# Redesigning an antibody Fv against a DUF952 domain-containing protein from *Aquisalinus*

Target sequence: MEPTIIYRLLTEEDWSAARADALVPRRAIDEADGYFHLSAENQLIETANLHFDGTDTLFALGFDAAALEADLKWEMAPKRGQEFPHFYGDALRVKHADRLLRLDRRPGGSFAVTGMDSL

Starting antibody, heavy-chain then light-chain variable domain: VH: EVQLVQSGAEVKKPGSSVKVSCKASGGTLYYYKVSWVRQAPGQGLEWMGGYKPQAGVANYAQKFQGRVTITADESTSTAYMELSSLRSEDTAVYYCARMEYNDDDGMYSGGRYLGYWGQGTLVTVSS VL: DIQMTQSPSSLSASVGDRVTITCRASQSIETFLNWYQQKPGKAPKLLIYDASTLQSGVPSRFSGSGSGTDFTLTISSLQPEDFATYYCQQVYSAITTFGQGTKLEIK

In silico complex, binder last:
């Protein structure tokens, strides 16, 4: 049985902070909405392309959805027309991550996954 | 087009409660935080709280914690604000407003704002 | 709660004047700041969101700037319909707050 992995997109700065603190930093939107915004694998590239125009490198920290299930809700994002995973827990911990993806912007301007490290 | 229509003006005695309704047409409240904002005569806007039906999460300004409850009924597309233990200083116009999201995943956008407002409900508290 | 302080509290100006209104947050709110206009007896109307993005249908004489703690709303050439009260609002926190308002009056 293969686990469902859900991802948190991180800038290089975010990832540097997360490694140092062992905690995924909240963004302002997470504070305002009261949960961590996450992405399913099939949502990851579009989300990166829509929101990270100012950088050429991103990381995506992957978590087994089952490990987060107690505080995880899949909720509709009306403009995207899809449900997105929202984590209502107090902390998203780096030690619980399953993997780390590297994403790089291609010459055509779209991100692609260029690396993966098991964690 | 989304329209928010509020219940009519109310006159209340001190110590009682008031419940104001806010019905949406042309759209839903389910995916959106519905805020309640009041304005006492001659005064500024004061955010009281918000409730997001989808998430089941409410947040209240410290000043109103314990006296305000914001709820919604999905079947009627109606939000409610109940304010208890009324005092004369609670005399105000009470607005409902729907928080719009310029970007629907919310992760990286600062595009949140109160875009659709109700017409306001005057609540007068007098003995 | 994050406090928002507007300056000035009131302002008198003439049609055609350039007007600036400032808003200061008690902590960094990044760009998560909105500006609203309110006329007597009416609900507030959004002018600007995300500090500087003009809402659809709002005249281009309105502009916003700033990030962090200090923000400015500018009206480049006042029109008669611009006499109103203006509010900033932070949406950085789940508990959002308005500034106290700036009343813009005709001179």
């Amino acid at each position: 049985m293969e686990p469902t992995i859900i991802y948190r997109l991180l800038t290089e700065e975010d990832w540097s902070a997360a490694r140092a603190d062992a905690l995924v930093p909240r963004r302002a939107i997470d504070e305002a909405d009261g949960y961590f915004h996450l992405s399913a694998e099939n949502q990851l590239i579009e989300t990166a392309n829509l929101h990270f125009d100012g950088t050429d490198t991103l990381f995506a920290l992957g978590f087994d959805a089952a490990a987060l299930e107690a505080d995880l809700k899949w909720e509709m994002a009306p403009k995207r027309g899809q449900e997105f995973p929202h984590f209502y827990g107090d902390a998203l911990r780096v030690k619980h991550a399953d993997r780390l993806l590297r994403l790089d912007r291609r010459p055509g301007g779209s991100f692609a996954v260029t690396g993966m490290d098991s964690l | 087009e989304v329209q928010l229509v509020q219940s009519g003006a109310e006159v209340k005695k001190p110590g009682s409660s008031v419940k104001v309704s806010c019905k949406a047409s042309g759209g839903t409240l389910y995916y959106y935080k519905v805020s309640w904002v009041r304005q006492a005569p001659g005064q500024g806007l004061e955010w009281m709280g918000g409730y997001k039906p989808q998430a089941g999460v409410a947040n209240y300004a410290q000043k109103f914690q314990g006296r305000v409850t914001i709820t919604a009924d999905e079947s009627t597309s109606t939000a409610y604000m109940e304010l208890s233990s009324l005092r004369s200083e609670d005399t105000a116009v009470y607005y409902c407003a729907r928080m719009e999201y310029n970007d629907d995943d919310g992760m990286y956008s600062g595009g949140r704002y109160l875009g659709y407002w109700g017409q306001g409900t005057l609540v007068t508290v007098s003995s | 709660d994050i406090q928002m302080t507007q300056s000035p509290s009131s302002l008198s100006a003439s049609v055609g004047d350039r007007v600036t209104i400032t808003c200061r947050a008690s902590q960094s709110i990044e760009t998560f700041l909105n500006w609203y206009q309110q006329k007597p007896g009416k609900a507030p109307k959004l002018l600007i969101y995300d500090a500087s993005t003009l809402q659809s249908g709002v005249p281009s004489r309105f502009s916003g700037s700033g990030s962090g703690t200090d923000f400015t709303l500018t009206i480049s050439s006042l029109q008669p319909e611009d006499f109103a009260t203006y509010y900033c609002q932070q949406v950085y926190s789940a508990i959002t707050t308005f500034g106290q308002g700036t009343k813009l009056e005709i001179k």

Every structure and every binding outcome here was computed; nothing was measured at the bench. Residues are numbered sequentially along each chain.

## The site

The target surface mixed small or greasy residues with charge. One helical stretch offered Ala28, Ile29 and Ala32 beside the acidic Glu31 and Asp33. A strand region carried Glu75 and Glu83, while Lys73, Lys79 and Arg80 made nearby ground basic. His37, His51 and Phe52 added aromatic surface.

In the starting model the heavy chain did most of the work. Its third loop (CDR-H3) reached Lys79, Arg80 and His51, and its second (CDR-H2) lay near Tyr35 and Glu75. The light chain made one notable contact, from Ala94 to target Ala32.

## Light-chain Phe32 to Ile, light-chain Ala94 to Val

Phe32, in CDR-L1, only grazed target Ala28, while Ala94, in CDR-L3, sat against target Ala32. The double mutant ranked far better than the starting antibody and became the parent sequence. Ile32 still only grazed Ala28. Val94 paired backbone to backbone with Glu31 and rested on Asp33. Elsewhere, heavy-chain Lys52 formed a salt bridge with Glu75, an attraction of opposite charges that may have helped. The two substitutions came together, so neither can be credited alone.

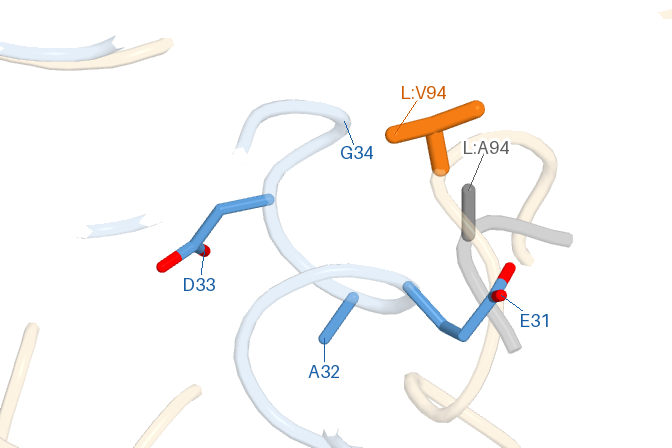
Light-chain Ala94 to Val, with the old side chain in gray, the new one in orange and target residues Glu31, Ala32, Asp33 and Gly34 in blue. Each close-up shows one of several predicted models, with close polar atoms joined by dashes; the discussion ignores those that don't recur across predictions.

## Heavy-chain Asp104 to Thr

Asp104, in CDR-H3, lay against target Lys79 and Arg80. Predicted binding was essentially unchanged with Thr, and the parent sequence stayed in place. Thr104 had no lasting contact with the target. Since losing a negative charge beside two basic residues cost so little, that contact was probably contributing little in this model.

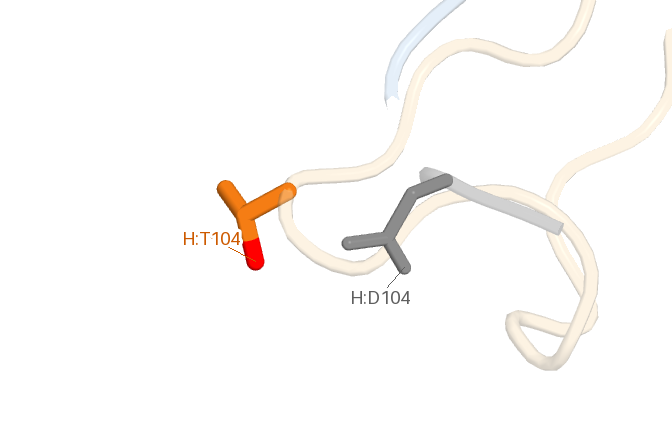
Heavy-chain Asp104 to Thr, with the old binder laid onto the new pose and no target residue close enough to be drawn.

## Heavy-chain Asn102 to Pro, Met107 to Trp, Arg112 to Gly

All three sat in CDR-H3. The backbone of Asn102 hydrogen-bonded to target Lys79, Met107 covered Arg27, His51 and Phe52, and Arg112 touched Ile29 and formed a salt bridge with Asp33. This mutant ranked far worse, so the parent sequence was kept. The model could not place it reliably on the target, leaving no new contacts to interpret. Gly112 could not have kept the charge pairing with Asp33, which is one plausible cost, but the three effects cannot be separated.

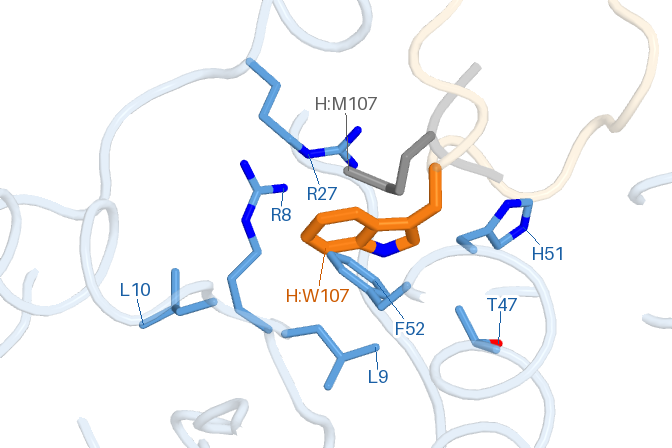
Heavy-chain Met107 to Trp, with target residues Arg8, Leu9, Leu10, Arg27, Thr47, His51 and Phe52.

## Heavy-chain Asp103 to Leu, Met107 to Tyr, Tyr108 to Phe

In the parent sequence, Asp103 grazed target Lys79, Met107 covered Arg27, His51 and Phe52, and Tyr108 lightly touched Ile29 and His51. Predicted binding was greatly reduced, and the triple mutant was dropped. Yet local contacts grew: Leu103 met His51, Phe108 met His51 and Phe52, and Tyr107 spread over Arg8, Leu9, Arg27, Thr47 and Phe52, its side chain hydrogen-bonding to the backbone of Leu9 and His37. Meanwhile, heavy-chain Lys52 lost its salt bridge with Glu75 and Gln54 its hydrogen bond to Glu83. Losing those polar contacts may have outweighed the added bulk.

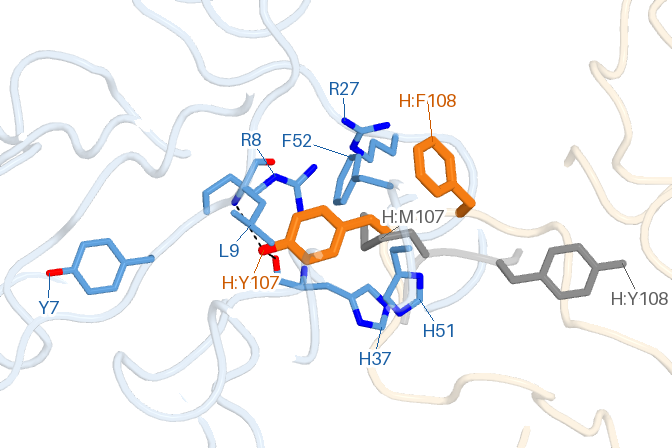
Heavy-chain Met107 to Tyr and Tyr108 to Phe, with target residues Tyr7, Arg8, Leu9, Arg27, His37, His51 and Phe52.

## Heavy-chain Gln54 to Asp, Asp103 to Lys

Gln54, in CDR-H2, rested on target Glu75, and its side chain hydrogen-bonded to the backbone of Met76 and to Glu83. Asp103 merely grazed Lys79. The double mutant ranked far worse, and the parent sequence remained. No trustworthy pose emerged. Both substitutions put like charges near each other, Asp54 by the glutamates and Lys103 by Lys79, so repulsion is a reasonable guess, though not one that can be assigned to either change.

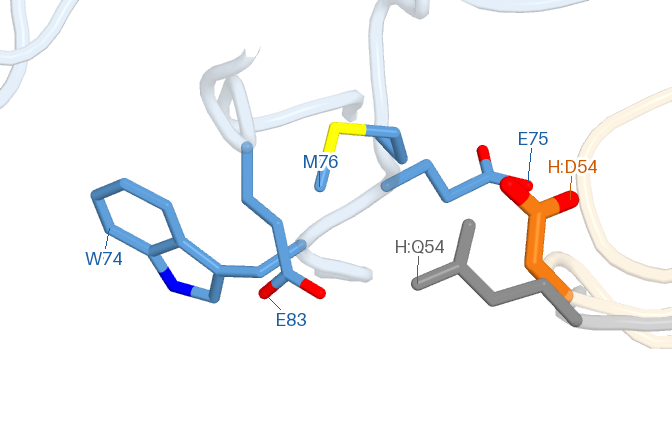
Heavy-chain Gln54 to Asp, with the mutant laid onto the earlier design's pose and target residues Trp74, Glu75, Met76 and Glu83.

## Heavy-chain Gln54 to Tyr

Here the same Gln54, with its contacts to Glu75, Met76 and Glu83, was replaced alone. Predicted binding again fell sharply, and the parent sequence was retained. The model gave no dependable placement for Tyr54. Tyrosine is bulkier and lacks glutamine's amide, so it probably could not take over the same role.

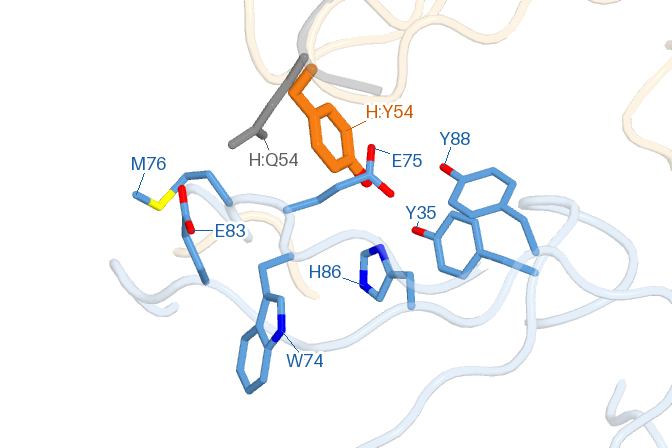
Heavy-chain Gln54 to Tyr, with the mutant laid onto the earlier design's pose and target residues Tyr35, Trp74, Glu75, Met76, Glu83, His86 and Tyr88.

## Heavy-chain Asp103 to Gly

Asp103 had only a marginal contact with target Lys79. The mutant ranked about level with the parent sequence, which was not replaced. Gly103 stayed just as marginal, while heavy-chain Tyr108 picked up His51. The Asp103 side chain therefore seems to have mattered little here.

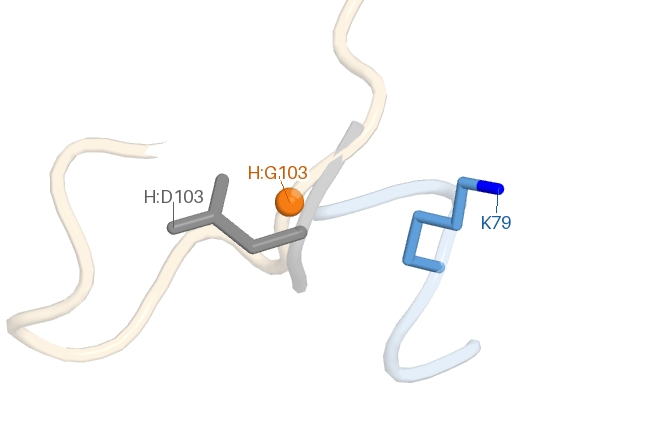
Heavy-chain Asp103 to Gly, with target residue Lys79.

## Heavy-chain Asp105 to Lys

Asp105, in CDR-H3, hydrogen-bonded to target His37 and His86 and rested on Ala77 and Phe84, although it also sat near the like-charged Asp33. The mutant ranked worse and was not carried forward. Lys105 kept only a backbone hydrogen bond to His51, and neighboring contacts to Lys79, Arg80 and His51 disappeared. Any relief from repulsion by Asp33 apparently did not repay the lost hydrogen bonds to the two histidines.

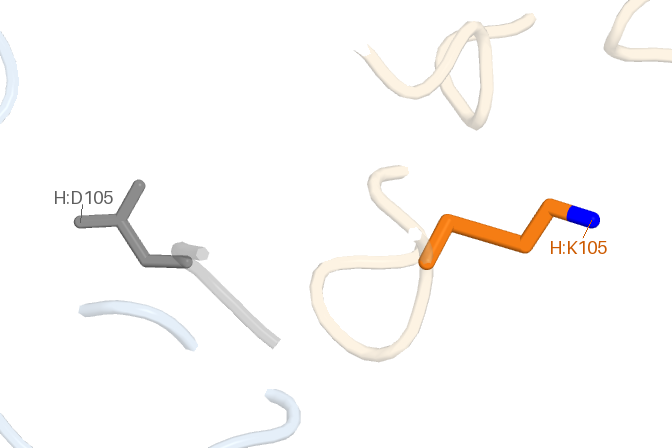
Heavy-chain Asp105 to Lys, with the old binder laid onto the new pose and no target residue close enough to be drawn.

## Light-chain Tyr92 to Arg

Tyr92, in CDR-L3, met the target through a backbone-to-backbone hydrogen bond with Ala32. With Arg in its place, predicted binding was improved, and this mutant became the parent sequence. Arg92 kept that bond, covered Ala28 and Glu31, and formed a salt bridge with Glu31. Placing a positive charge beside an acidic residue is the likely benefit.

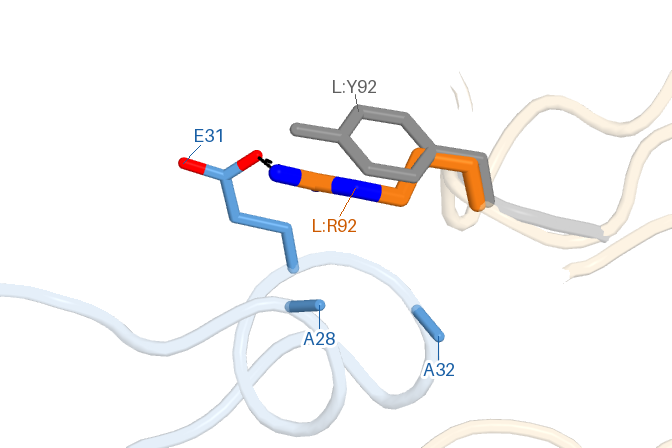
Light-chain Tyr92 to Arg, with target residues Ala28, Glu31 and Ala32.

## Heavy-chain Met107 to Gly, light-chain Ile32 to Phe, light-chain Ser93 to Lys

Met107 covered target His37, His51 and Phe52. Ile32 grazed Ala28, and Ser93 grazed Glu31 and Ala32. The triple mutant ranked better and became the new parent sequence. Gly107 made only passing contact, Phe32 now covered Ala28 and Ala32, and Lys93 formed a salt bridge with Glu31. That added charge pairing may have helped, but the gain belongs to the set.

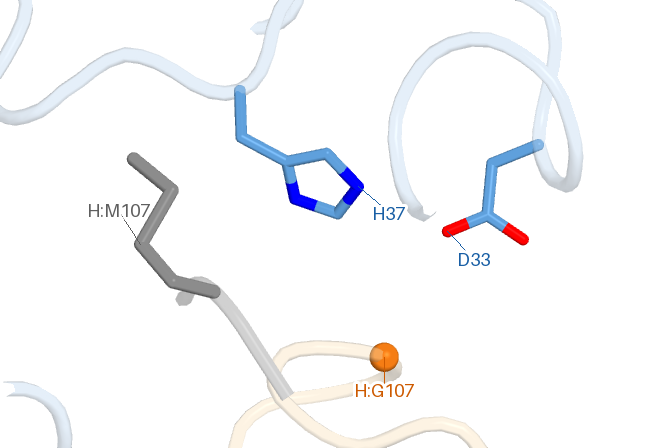
Heavy-chain Met107 to Gly, with the old binder laid onto the new pose and target residues Asp33 and His37.

## Heavy-chain Tyr108 to Phe, light-chain Phe32 to Leu

Tyr108 lay on target Ile29, Thr47 and His51, and Phe32 covered Ala28 and Ala32. Predicted binding was reduced, so the parent sequence stood. Phe108 shifted to Ala28, Ile29 and Ala32, while Leu32 lost steady contact. Heavy-chain hydrogen bonds to Lys79 and Arg80 vanished, although new ones to His51, His86 and Arg27 appeared. Losing Phe32's aromatic surface may have hurt, but the pair cannot be untangled.

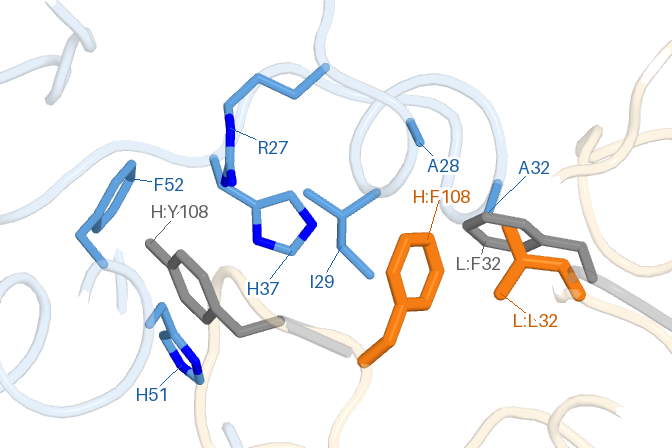
Heavy-chain Tyr108 to Phe and light-chain Phe32 to Leu, with target residues Arg27, Ala28, Ile29, Ala32, His37, His51 and Phe52.

## Heavy-chain Gln54 to Lys, Ala55 to Lys, Asp103 to Thr

Gln54 held its contacts with target Glu75, Met76 and Glu83, the backbone of Ala55 hydrogen-bonded to Lys73, and Asp103 grazed His51 and Lys79. The mutant ranked far worse and was set aside, with no credible pose to examine. Lys54 might have been expected to suit the glutamates, whereas Lys55 brought positive charge toward Lys73. The contacts do not settle which change did the damage.

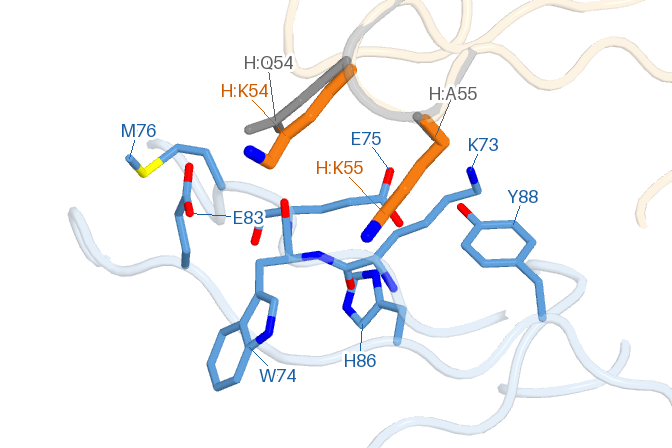
Heavy-chain Ala55 to Lys and Gln54 to Lys, with the mutant laid onto the earlier design's pose and target residues Lys73, Trp74, Glu75, Met76, Glu83, His86 and Tyr88.

## Heavy-chain Gly106 to Arg

Gly106, in CDR-H3, made glancing contact with target Asp33, Tyr35, His37 and Ala77. Predicted binding was roughly unchanged, and the parent sequence was kept. Arg106 gained a backbone hydrogen bond to His37, a side-chain one to the backbone of Leu38, and contact with Phe84. It also sat near the like-charged Arg80, which may have offset those gains.

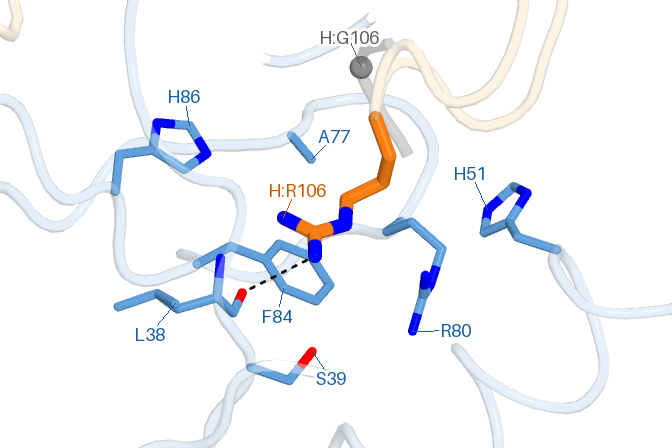
Heavy-chain Gly106 to Arg, with target residues Leu38, Ser39, His51, Ala77, Arg80, Phe84 and His86.

## Light-chain Arg92 to Tyr

Arg92 covered target Ala28 and Glu31, with a salt bridge to Glu31 and a backbone pairing with Ala32. The mutant ranked worse, leaving the parent sequence in place. Tyr92 kept only the backbone pairing. Losing the positive charge opposite Glu31 is the simplest explanation.

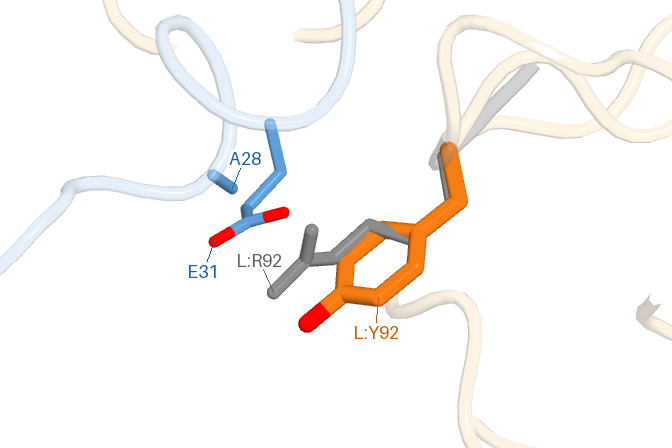
Light-chain Arg92 to Tyr, with target residues Ala28 and Glu31.

## The best design

The best design was the parent sequence set by the Gly107, Phe32 and Lys93 mutant. It ranked far better than the starting antibody and differed from it at four positions: heavy-chain Gly107 and light-chain Arg92, Lys93 and Val94. Light-chain position 32 had returned to its original Phe.

Best design, heavy-chain then light-chain variable domain: VH: EVQLVQSGAEVKKPGSSVKVSCKASGGTLYYYKVSWVRQAPGQGLEWMGGYKPQAGVANYAQKFQGRVTITADESTSTAYMELSSLRSEDTAVYYCARMEYNDDDGGYSGGRYLGYWGQGTLVTVSS VL: DIQMTQSPSSLSASVGDRVTITCRASQSIETFLNWYQQKPGKAPKLLIYDASTLQSGVPSRFSGSGSGTDFTLTISSLQPEDFATYYCQQVRKVITTFGQGTKLEIK

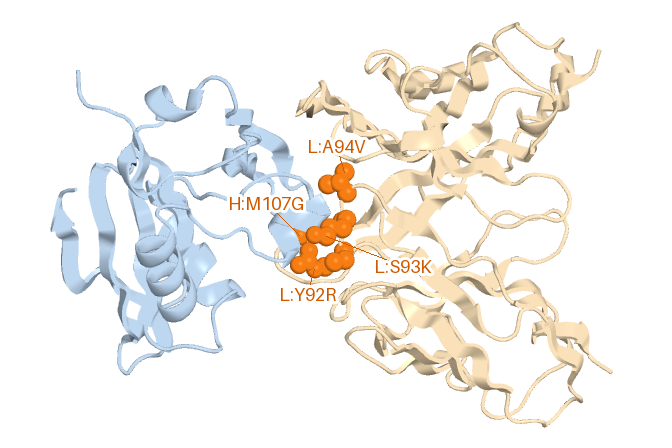
The whole final complex, with the target in pale blue, the binder in pale orange and the side chains that differ from the start as orange spheres.

## What this target wants from a binder

The predictions favor positive charge on the light chain opposite target Glu31. Arg92 has the clearest support, since gaining it helped and reverting it hurt, each time as a single change. Lys93 fits the same pattern but arrived with other substitutions. Val94 also arrived in company, as did every change at position 32, where Phe made the fuller contact with Ala28 and Ala32.

On the heavy chain, the predictions favor keeping Gln54 against Glu75, Met76 and Glu83. Tyr failed there alone, and Asp and Lys failed within sets. Lys52 paired well with Glu75 in the model, but was never varied. Asp105 looks worth keeping for its polar contacts; Lys there ranked worse.

Positions 103, 104 and 106 look more forgiving: Gly103, Thr104 and Arg106 each left the ranking about level. At position 107, bulky Trp and Tyr appeared only in losing sets and Gly in a winning one, which hints against bulk without proving it. Tyr108 and Arg112 are reasonable to keep, since their replacements also fell only in losing sets. Above all, the predictions advise against trading a well-placed polar contact for size alone, or placing like charges together without a compensating gain.